Nanobody recognition of a Cytophagales outer membrane beta-barrel protein

A tryptophan, the only one in the chain, marks a site made of loops and neighbouring strands on the target, an outer membrane protein beta-barrel domain-containing protein from Cytophagales. The binder is a 112-residue nanobody. Every structure and outcome here comes from computation, not from an assay.

Target: MFIFRTGRKMINSIKMTKKLLFFAGLLLISFGAFAQNENEIKVYAGTSKAFIQRQIPWFGEGSIEASNFRELGIGYSRTLLGNLGVSSGFNFSRSDILLKPAPGVEIPTRDEKFEMLSIPLIFEYTFFKYGFLAAGPLLDFQLTENNFSDQSGIGYLLGLGGKYETGNLSFSLFPNLKRHSAIPFNGTENSKYILTELGIQLGVGVKF

Starting nanobody: EVQLVESGGGLVQAGGSLRLSCVASGITLGNRLLAWYRQPPGNERDWVATIIKDGTYYADSVKGRFTVSRDNAKNTLYLQMNSLEPEDTATYYCWDQRRAIWGQGTLVTVSS

Modelled complex:
């Protein structure tokens, strides 16, 4: 709540510099007019199969299953050199987590909601006009307090996809693998649950 | 750093009682799922008791004799063990499901 109020004050302050931002915007638009669609804003949605495993297996533990793992994101990308680009943005994901007891442990099966905000920094390499390879770190912030884990930390993404461009529009299909909390913010040395996703994203972008 | 530290183990005669403590640091116990397990000498680790937000649960072998509880003011999980039997001899561990972490254990020996 305080973050949103602070952001609102910043927006109000920006109104007083409107003329300066307008002229800066005109300069940037002029520079961009010579830069052959080097920039892209994309929105995307995705789904994945998620796997939650202990980094060091332990006998007698129940199972943890994730279902309906879905994501929605917005991103900005820019071409750096030739076929190499970089992108960043915001990704919100949500899942249902089912906690099942081990055999012989007489506790009920439990349900939890899992929600996470991620900030990716992804390097993209385009090949054969339509294909791309993407990889990079994820800054993950788990928004829910879950009994199974805290996945906040630095993760990574790797994927291989296709992109079709027509005019200033792009359409993408991006199979990917993600591992969360490779470097956890609240880590433990002895045992750690690993959230891994194998998924696909569908995206629509505007180049400029 | 997150740690769980068990204490209160020792030697006790059959029919006696002990209370184990598990003090948490770096986390707030609150309504977390917390459990006690035990490992008898030369055997596999067995589930003893679990406390969750809405209740407590026990293995059949300890029902009616053991009581799990927590004190959020002291950030401590307890296991009250009554009517101890030689078969209760084991190293007792507390476990926090959310972090998937164990304590280092406390040895309980029940003599005949």
């Amino acid at each position: 709540m305080f973050i949103f109020r602070t952001g609102r004050k910043m927006i109000n302050s920006i109104k007083m510099t409107k003329k300066l931002l307008f002229f800066a915007g005109l300069l940037l638009i002029s520079f961009g007019a010579f830069a052959q669609n080097e920039n892209e804003i994309k929105v995307y949605a995705g789904t994945s199969k998620a796997f939650i495993q202990r980094q060091i297996p332990w006998f007698g533990e129940g199972s943890i299953e994730a279902s309906n793992f879905r994501e929605l994101g917005i991103g900005y990308s820019r071409t750096l050199l030739g076929n190499l680009g970089v992108s960043s943005g915001f990704n919100f994901s949500r899942s249902d987590i089912l906690l099942k007891p081990a055999p012989g442990v007489e506790i009920p099966t439990r349900d939890e909601k899992f929600e996470m905000l991620s900030i990716p920094l992804i390097f993209e390499y385009t090949f054969f006009k339509y294909g791309f390879l993407a990889a990079g770190p994820l800054l993950d912030f788990q928004l829910t307090e879950n009994n199974f884990s805290d996945q906040s930390g630095i993760g990574y993404l790797l994927g291989l996809g296709g992109k079709y461009e027509t005019g200033n529009l792009s359409f993408s299909l991006f199979p990917n693998l993600k591992r969360h909390s490779a470097i956890p913010f609240n880590g433990t040395e002895n045992s750690k649950y690993i959230l891994t996703e194998l998924g696909i994203q569908l995206g629509v972008g505007v180049k400029f | 750093e997150v740690q769980l530290v068990e204490s209160g183990g020792g030697l006790v005669q059959a029919g006696g009682s002990l209370r184990l403590s598990c003090v948490a640091s770096g986390i707030t116990l609150g309504n977390r799922l917390l459990a006690w397990y035990r490992q008898p000498p030369g055997n596999e680790r067995d589930w003893v008791a679990t406390i969750i937000k809405d209740g407590t649960y026990y293995a059949d072998s300890v029902k009616g004799r053991f009581t799990v509880s927590r004190d959020n003011a002291k950030n401590t999980l307890y296991l009250q063990m009554n009517s101890l039997e030689p078969e209760d001899t084991a190293t007792y561990y507390c476990w926090d499901q959310r972090r998937a972490i164990w304590g280092q254990g406390t040895l309980v020996t029940v003599s005949s």

Residues are numbered sequentially along each chain, not by an antibody scheme. Each variant is made from, and compared with, the best design so far, called the reference. The first reference is the starting nanobody, which cannot be placed on the target with confidence.

1. Tyrosine 57 to leucine, in the binder's CDR2 loop, is likely a setback. An aromatic ring gives way to a smaller aliphatic group, but neither design has a reliable pose, so no contact explains the result.

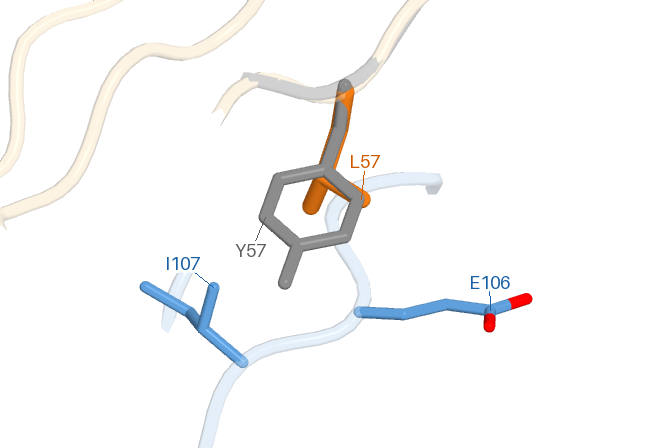
Tyrosine 57 to leucine near target Glu106 and Ile107, with the old binder laid onto the new pose; close-ups show the old side chain in gray, the new in orange and target residues in blue. Throughout, dashed lines are the polar contacts of just the one model drawn; the text goes by what most predictions agree on, which may be fewer bonds.

2. Engineered into CDR1 of the reference, glycine 30 to lysine loosens predicted binding. It adds positive charge and restricts a flexible backbone, though with the pose still uncertain neither effect can be blamed.

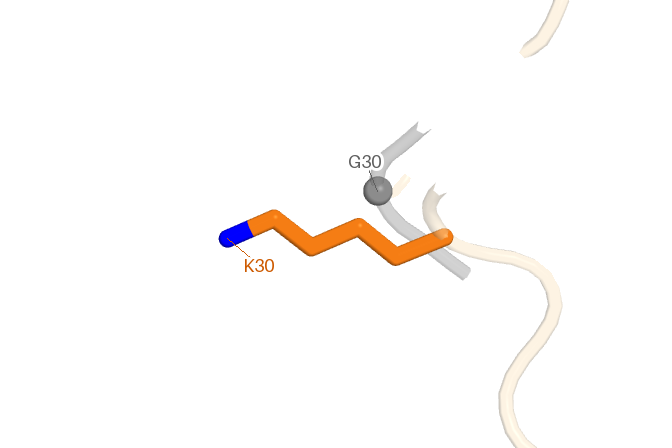
Glycine 30 to lysine, with no target residue near enough to draw.

3. Arginine 32 to histidine, tyrosine 57 to threonine and isoleucine 101 to glutamine, one in each CDR, are together expected to lower affinity. CDR1 loses charge, CDR2 a ring and CDR3 a nonpolar side chain. No dependable complex emerges, and their effects cannot be separated.

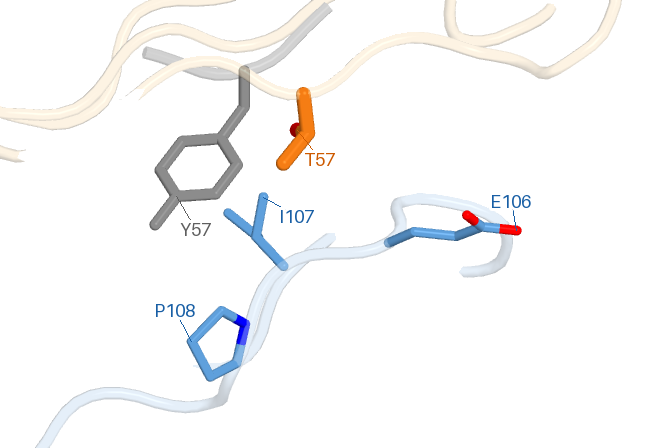
Tyrosine 57 to threonine, with target Glu106, Ile107 and Pro108.

4. Asparagine 31 to histidine, tyrosine 57 to phenylalanine and arginine 98 to serine, compared with the reference, are predicted to reduce affinity. Position 57 keeps its ring while CDR3 loses a long, charged side chain. The placement remains too doubtful to suggest a cause.

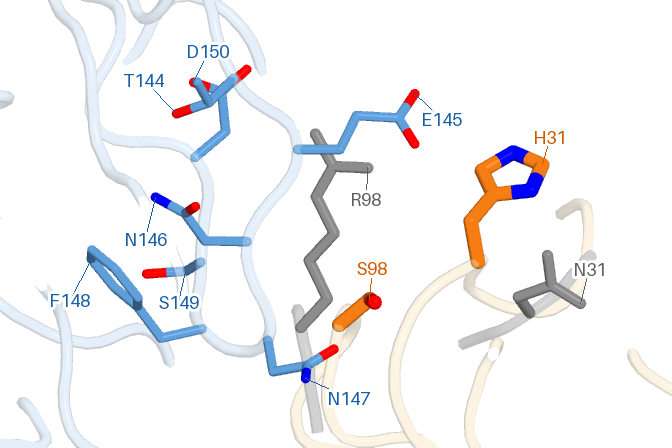
Arginine 98 to serine and asparagine 31 to histidine, with target Thr144 through Asp150.

5. With glycine 30 to arginine, the nanobody is modelled to bind more loosely. Both basic residues tried here fare worse than glycine, perhaps because the loop needs flexibility or tolerates extra charge poorly. There are no reliable contacts to decide between these readings.

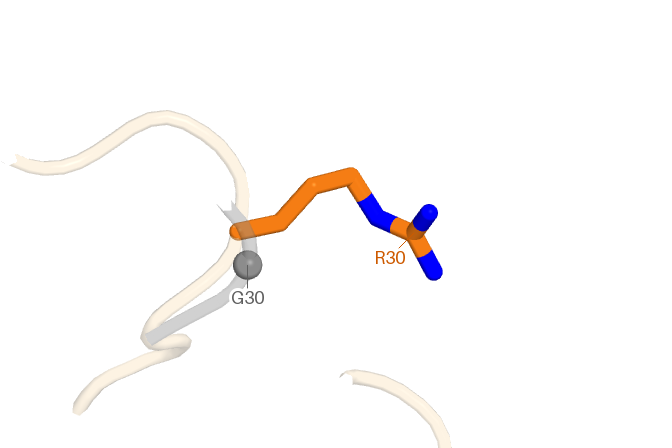
Glycine 30 to arginine, with no target residue within drawing range.

6. Isoleucine 52 to tryptophan, tyrosine 57 to leucine and arginine 98 to tyrosine are likely a step backward. Large rings enter CDR2 and CDR3 without settling the pose. The leucine is unfavorable alone, so the result says little about either ring.

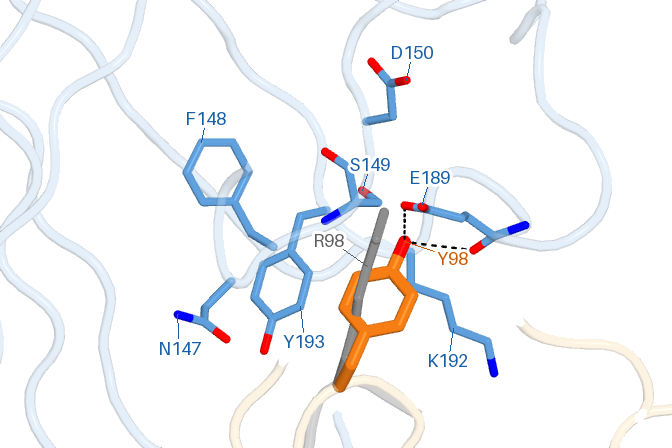
Arginine 98 to tyrosine near target Asn147 through Asp150, Glu189, Lys192 and Tyr193, with the old binder laid onto the new pose.

7. Introduced alone, tyrosine 57 to threonine weakens predicted binding. A small polar side chain thus fares poorly, as leucine does. This suggests that the ring is useful, although the uncertain pose identifies no partner for it. The starting nanobody remains the reference.

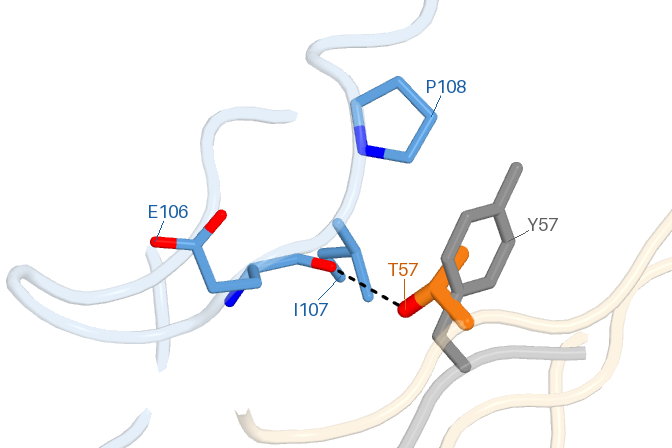
Tyrosine 57 to threonine as a single replacement, with target Glu106, Ile107 and Pro108.

8. Isoleucine 101 to leucine in CDR3 is expected to raise affinity. The complex can now be placed, yet Leu101 makes no persistent contact with the target. Moving the side chain's branch point away from the backbone may let the loop adopt a more suitable shape. This variant becomes the reference.

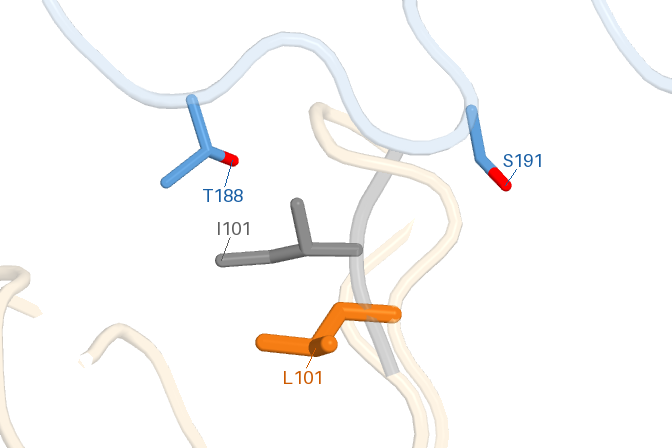
Isoleucine 101 to leucine, with target Thr188 and Ser191.

9. Leucine 33 to proline, tyrosine 57 to phenylalanine and arginine 98 to tyrosine are predicted to reduce affinity sharply. All three original residues touch the target. The Leu33 backbone hydrogen-bonds to target Asn147, and Tyr57 rests on target Ile107 and Pro108. Arg98 lies against target Asn147 and forms a backbone-to-backbone hydrogen bond with target Ser149. The variant has no trustworthy pose. Proline, which constrains the backbone and lacks an amide hydrogen, is a plausible cause, but it is not tested alone.

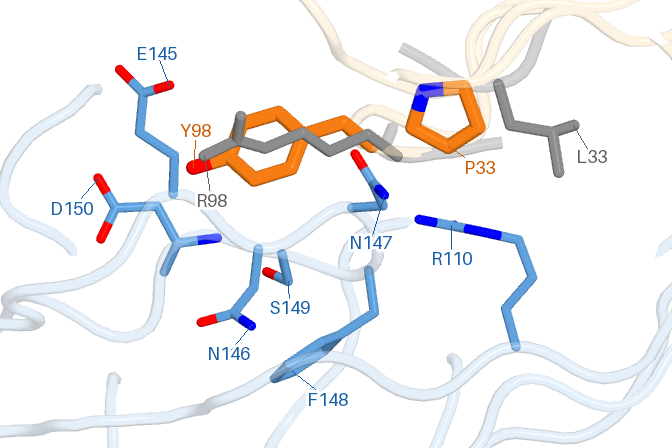
Arginine 98 to tyrosine and leucine 33 to proline, with target Arg110 and Glu145 through Asp150.

10. With arginine 32 to lysine, isoleucine 52 to valine and alanine 100 to glutamate, modelled binding is far looser. The original contacts are light: Arg32 grazes target Asn147, Ile52 target Arg110, and Ala100 target Arg54 and Ser191. The variant loses its defined placement. Glutamate is the largest chemical change and may not fit where alanine does, though the two conservative replacements could contribute.

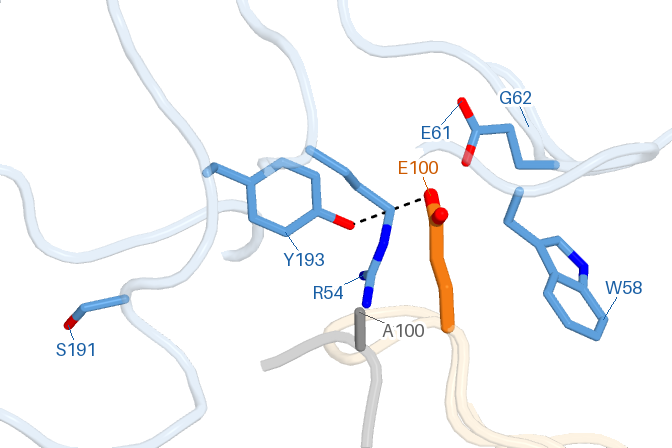
Alanine 100 to glutamate, with target Arg54, Trp58, Glu61, Gly62, Ser191 and Tyr193.

11. Arginine 98 to alanine is likely a setback. Arg98 packs against target Asn147 and pairs its backbone with target Ser149, and with alanine the pose becomes unreliable. Alanine can make the same backbone bond, so the long side chain may be helping to steady this reference's interface.

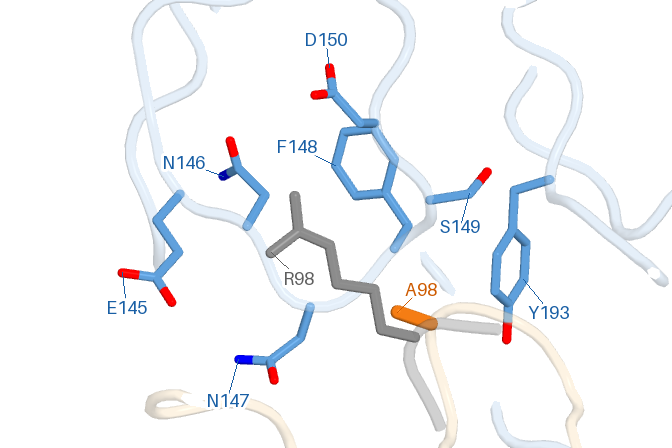
Arginine 98 to alanine, with target Glu145 through Asp150 and Tyr193.

12. Engineered into CDR1 of the reference, leucine 33 to glutamate greatly tightens predicted binding. The backbone hydrogen bond to target Asn147 persists, and the new carboxylate forms a salt bridge with target Arg110, which leucine cannot do. Elsewhere, binder Trp47 now meets target Ile107, while binder Gln97 packs against target Leu99 and hydrogen-bonds to target Tyr193. The charge pair probably anchors the nanobody so that these other surfaces can close together. This variant becomes the reference.

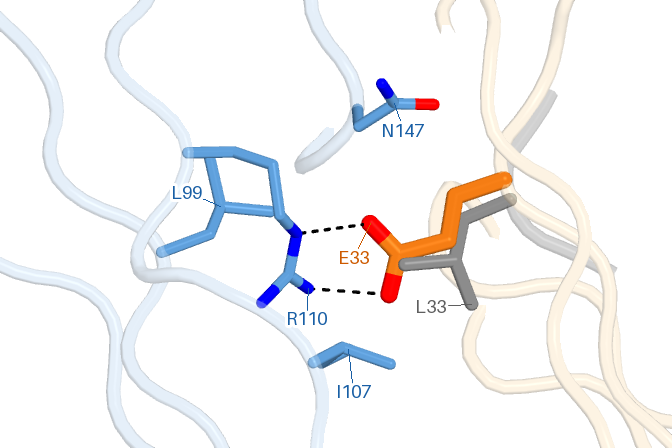
Leucine 33 to glutamate, with target Leu99, Ile107, Arg110 and Asn147.

13. Isoleucine 27 to histidine, aspartate 54 to tyrosine and arginine 98 to alanine are together expected to raise affinity. Position 27 has no lasting contact before or after. Binder Tyr54 brushes target Asp111, whereas the aspartate had no steady partner; removing a negative charge near an acidic residue may help. In this reference, Arg98 hydrogen-bonds to the backbone of target Asn146, packs against target Asn147 and Phe148, and forms a salt bridge with target Glu189. Ala98 retains only the Asn147 packing but gains a backbone pairing with target Ser149. Binder Arg99 also loses its packing and salt bridge with target Glu189. Alanine's different showing from variant 11 could reflect the anchoring by Glu33 or compensation by the other replacements, and none can be credited alone. All three are carried into the new reference.

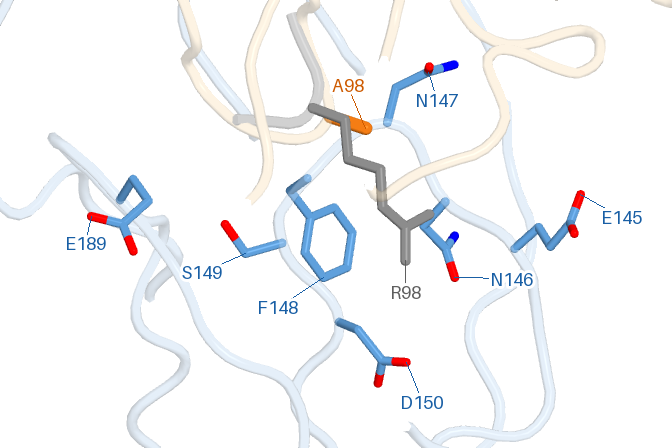
Arginine 98 to alanine, with target Glu145 through Asp150 and Glu189.

14. Alanine 100 to lysine, compared with the reference, is predicted to reduce affinity greatly. Ala100 nestles against target Ser191 and Tyr193, its backbone hydrogen-bonded to Ser191. Lysine keeps the Tyr193 contact and bonds to the backbone of target Asn147 and Phe148, but leaves Ser191. Binder Glu33 gains packing on target Asn147, while binder Gln97 loses its hydrogen bonds to target Asn147 and Tyr193. The long side chain appears to disrupt a network worth more than its own new bonds. A need for a small residue would also fit the glutamate result in variant 10.

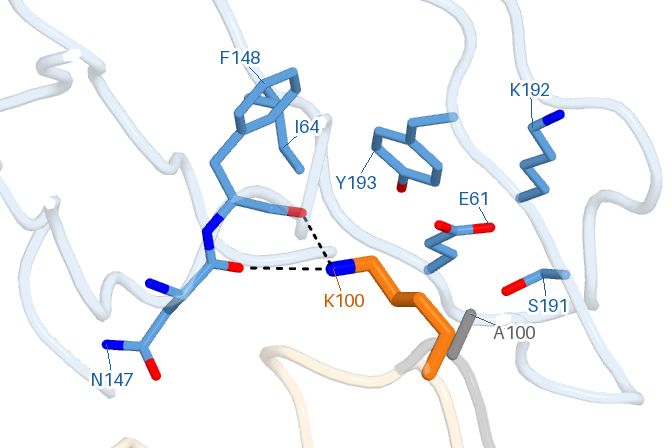
Alanine 100 to lysine, with target Glu61, Ile64, Asn147, Phe148, Ser191, Lys192 and Tyr193.

15. With tyrosine 57 to asparagine, the nanobody is modelled to bind much more loosely. Tyrosine covers target Ile107 and Pro108, whereas asparagine touches target Glu106 and hydrogen-bonds to its backbone. Binder Trp47 also loses contact with target Ile107. A polar bond seems a poor exchange for covering this nonpolar patch, and a preference for a broad ring would fit the leucine and threonine results too.

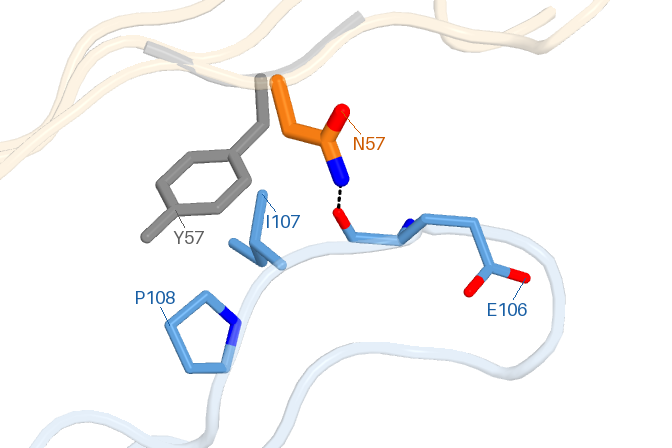
Tyrosine 57 to asparagine, with target Glu106, Ile107 and Pro108.

16. Glutamate 33 to isoleucine is likely a major setback. Glu33 supplies the salt bridge to target Arg110 and a backbone bond to target Asn147, and without it no confident placement remains. The lost charge is probably central. Since leucine did support a pose in an earlier reference, isoleucine's branching beside the backbone may add to the cost.

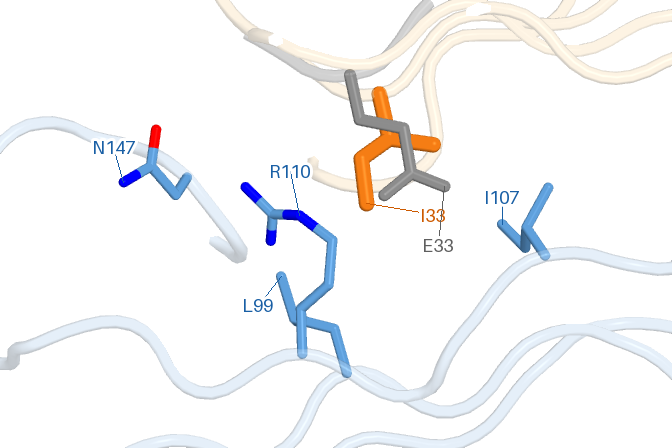
Glutamate 33 to isoleucine, with target Leu99, Ile107, Arg110 and Asn147.

17. Engineered into CDR3 of the reference, arginine 99 to isoleucine leaves predicted binding about the same. Arginine only skims target Ser149 and Ser191; isoleucine does likewise and also grazes target Lys192 and Tyr193. With the salt bridge to target Glu189 already absent, the charge appears dispensable. The reference is retained.

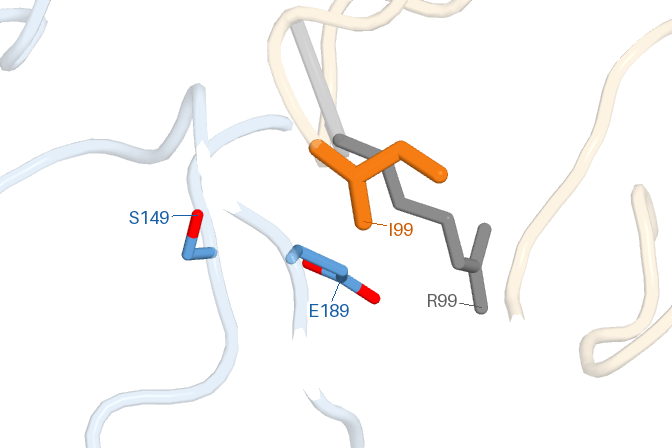
Arginine 99 to isoleucine, with target Ser149 and Glu189.

The best design is variant 13, which carries His27, Glu33, Tyr54, Ala98 and Leu101. It is predicted to bind far better than the start, and its modelled interface is moderately confident.

Final nanobody: EVQLVESGGGLVQAGGSLRLSCVASGHTLGNRELAWYRQPPGNERDWVATIIKYGTYYADSVKGRFTVSRDNAKNTLYLQMNSLEPEDTATYYCWDQARALWGQGTLVTVSS

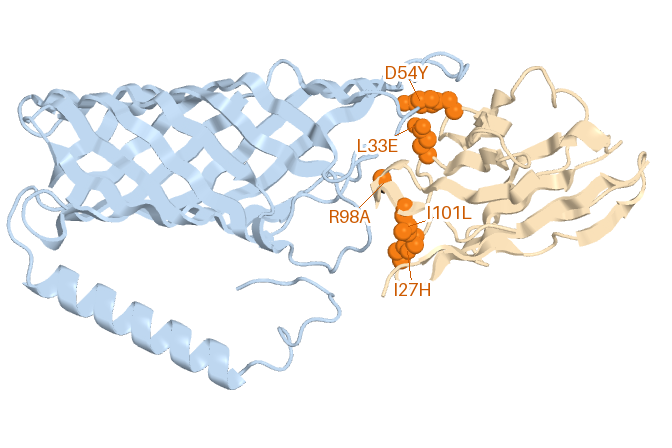
The final complex, with the target in pale blue, the binder in pale orange and side chains that differ from the start as orange spheres.

For this target, the predictions favor an acidic residue at binder position 33, paired with target Arg110, and tyrosine at 57 over target Ile107 and Pro108. Binder Trp47 and Thr50 extend that packing on target Ile107, while binder Tyr37, Trp95 and Trp102 gather against target Trp58, an aromatic cluster that no replacement probes directly.

In CDR3, the predictions favor glutamine at 97 bonding to target Asn147 and Tyr193, a backbone at 98 able to pair with target Ser149, and a small residue at 100 against target Ser191 and Tyr193. Leucine is preferred to isoleucine at 101, apparently indirectly, and position 99 accepts arginine or isoleucine.

They disfavor nonpolar residues at 33, non-aromatic ones at 57, long charged ones at 100 and, less certainly, basic ones at 30. Two like-charge approaches remain untested: binder Glu1 near target Glu189, and binder Asp60 near target Glu106.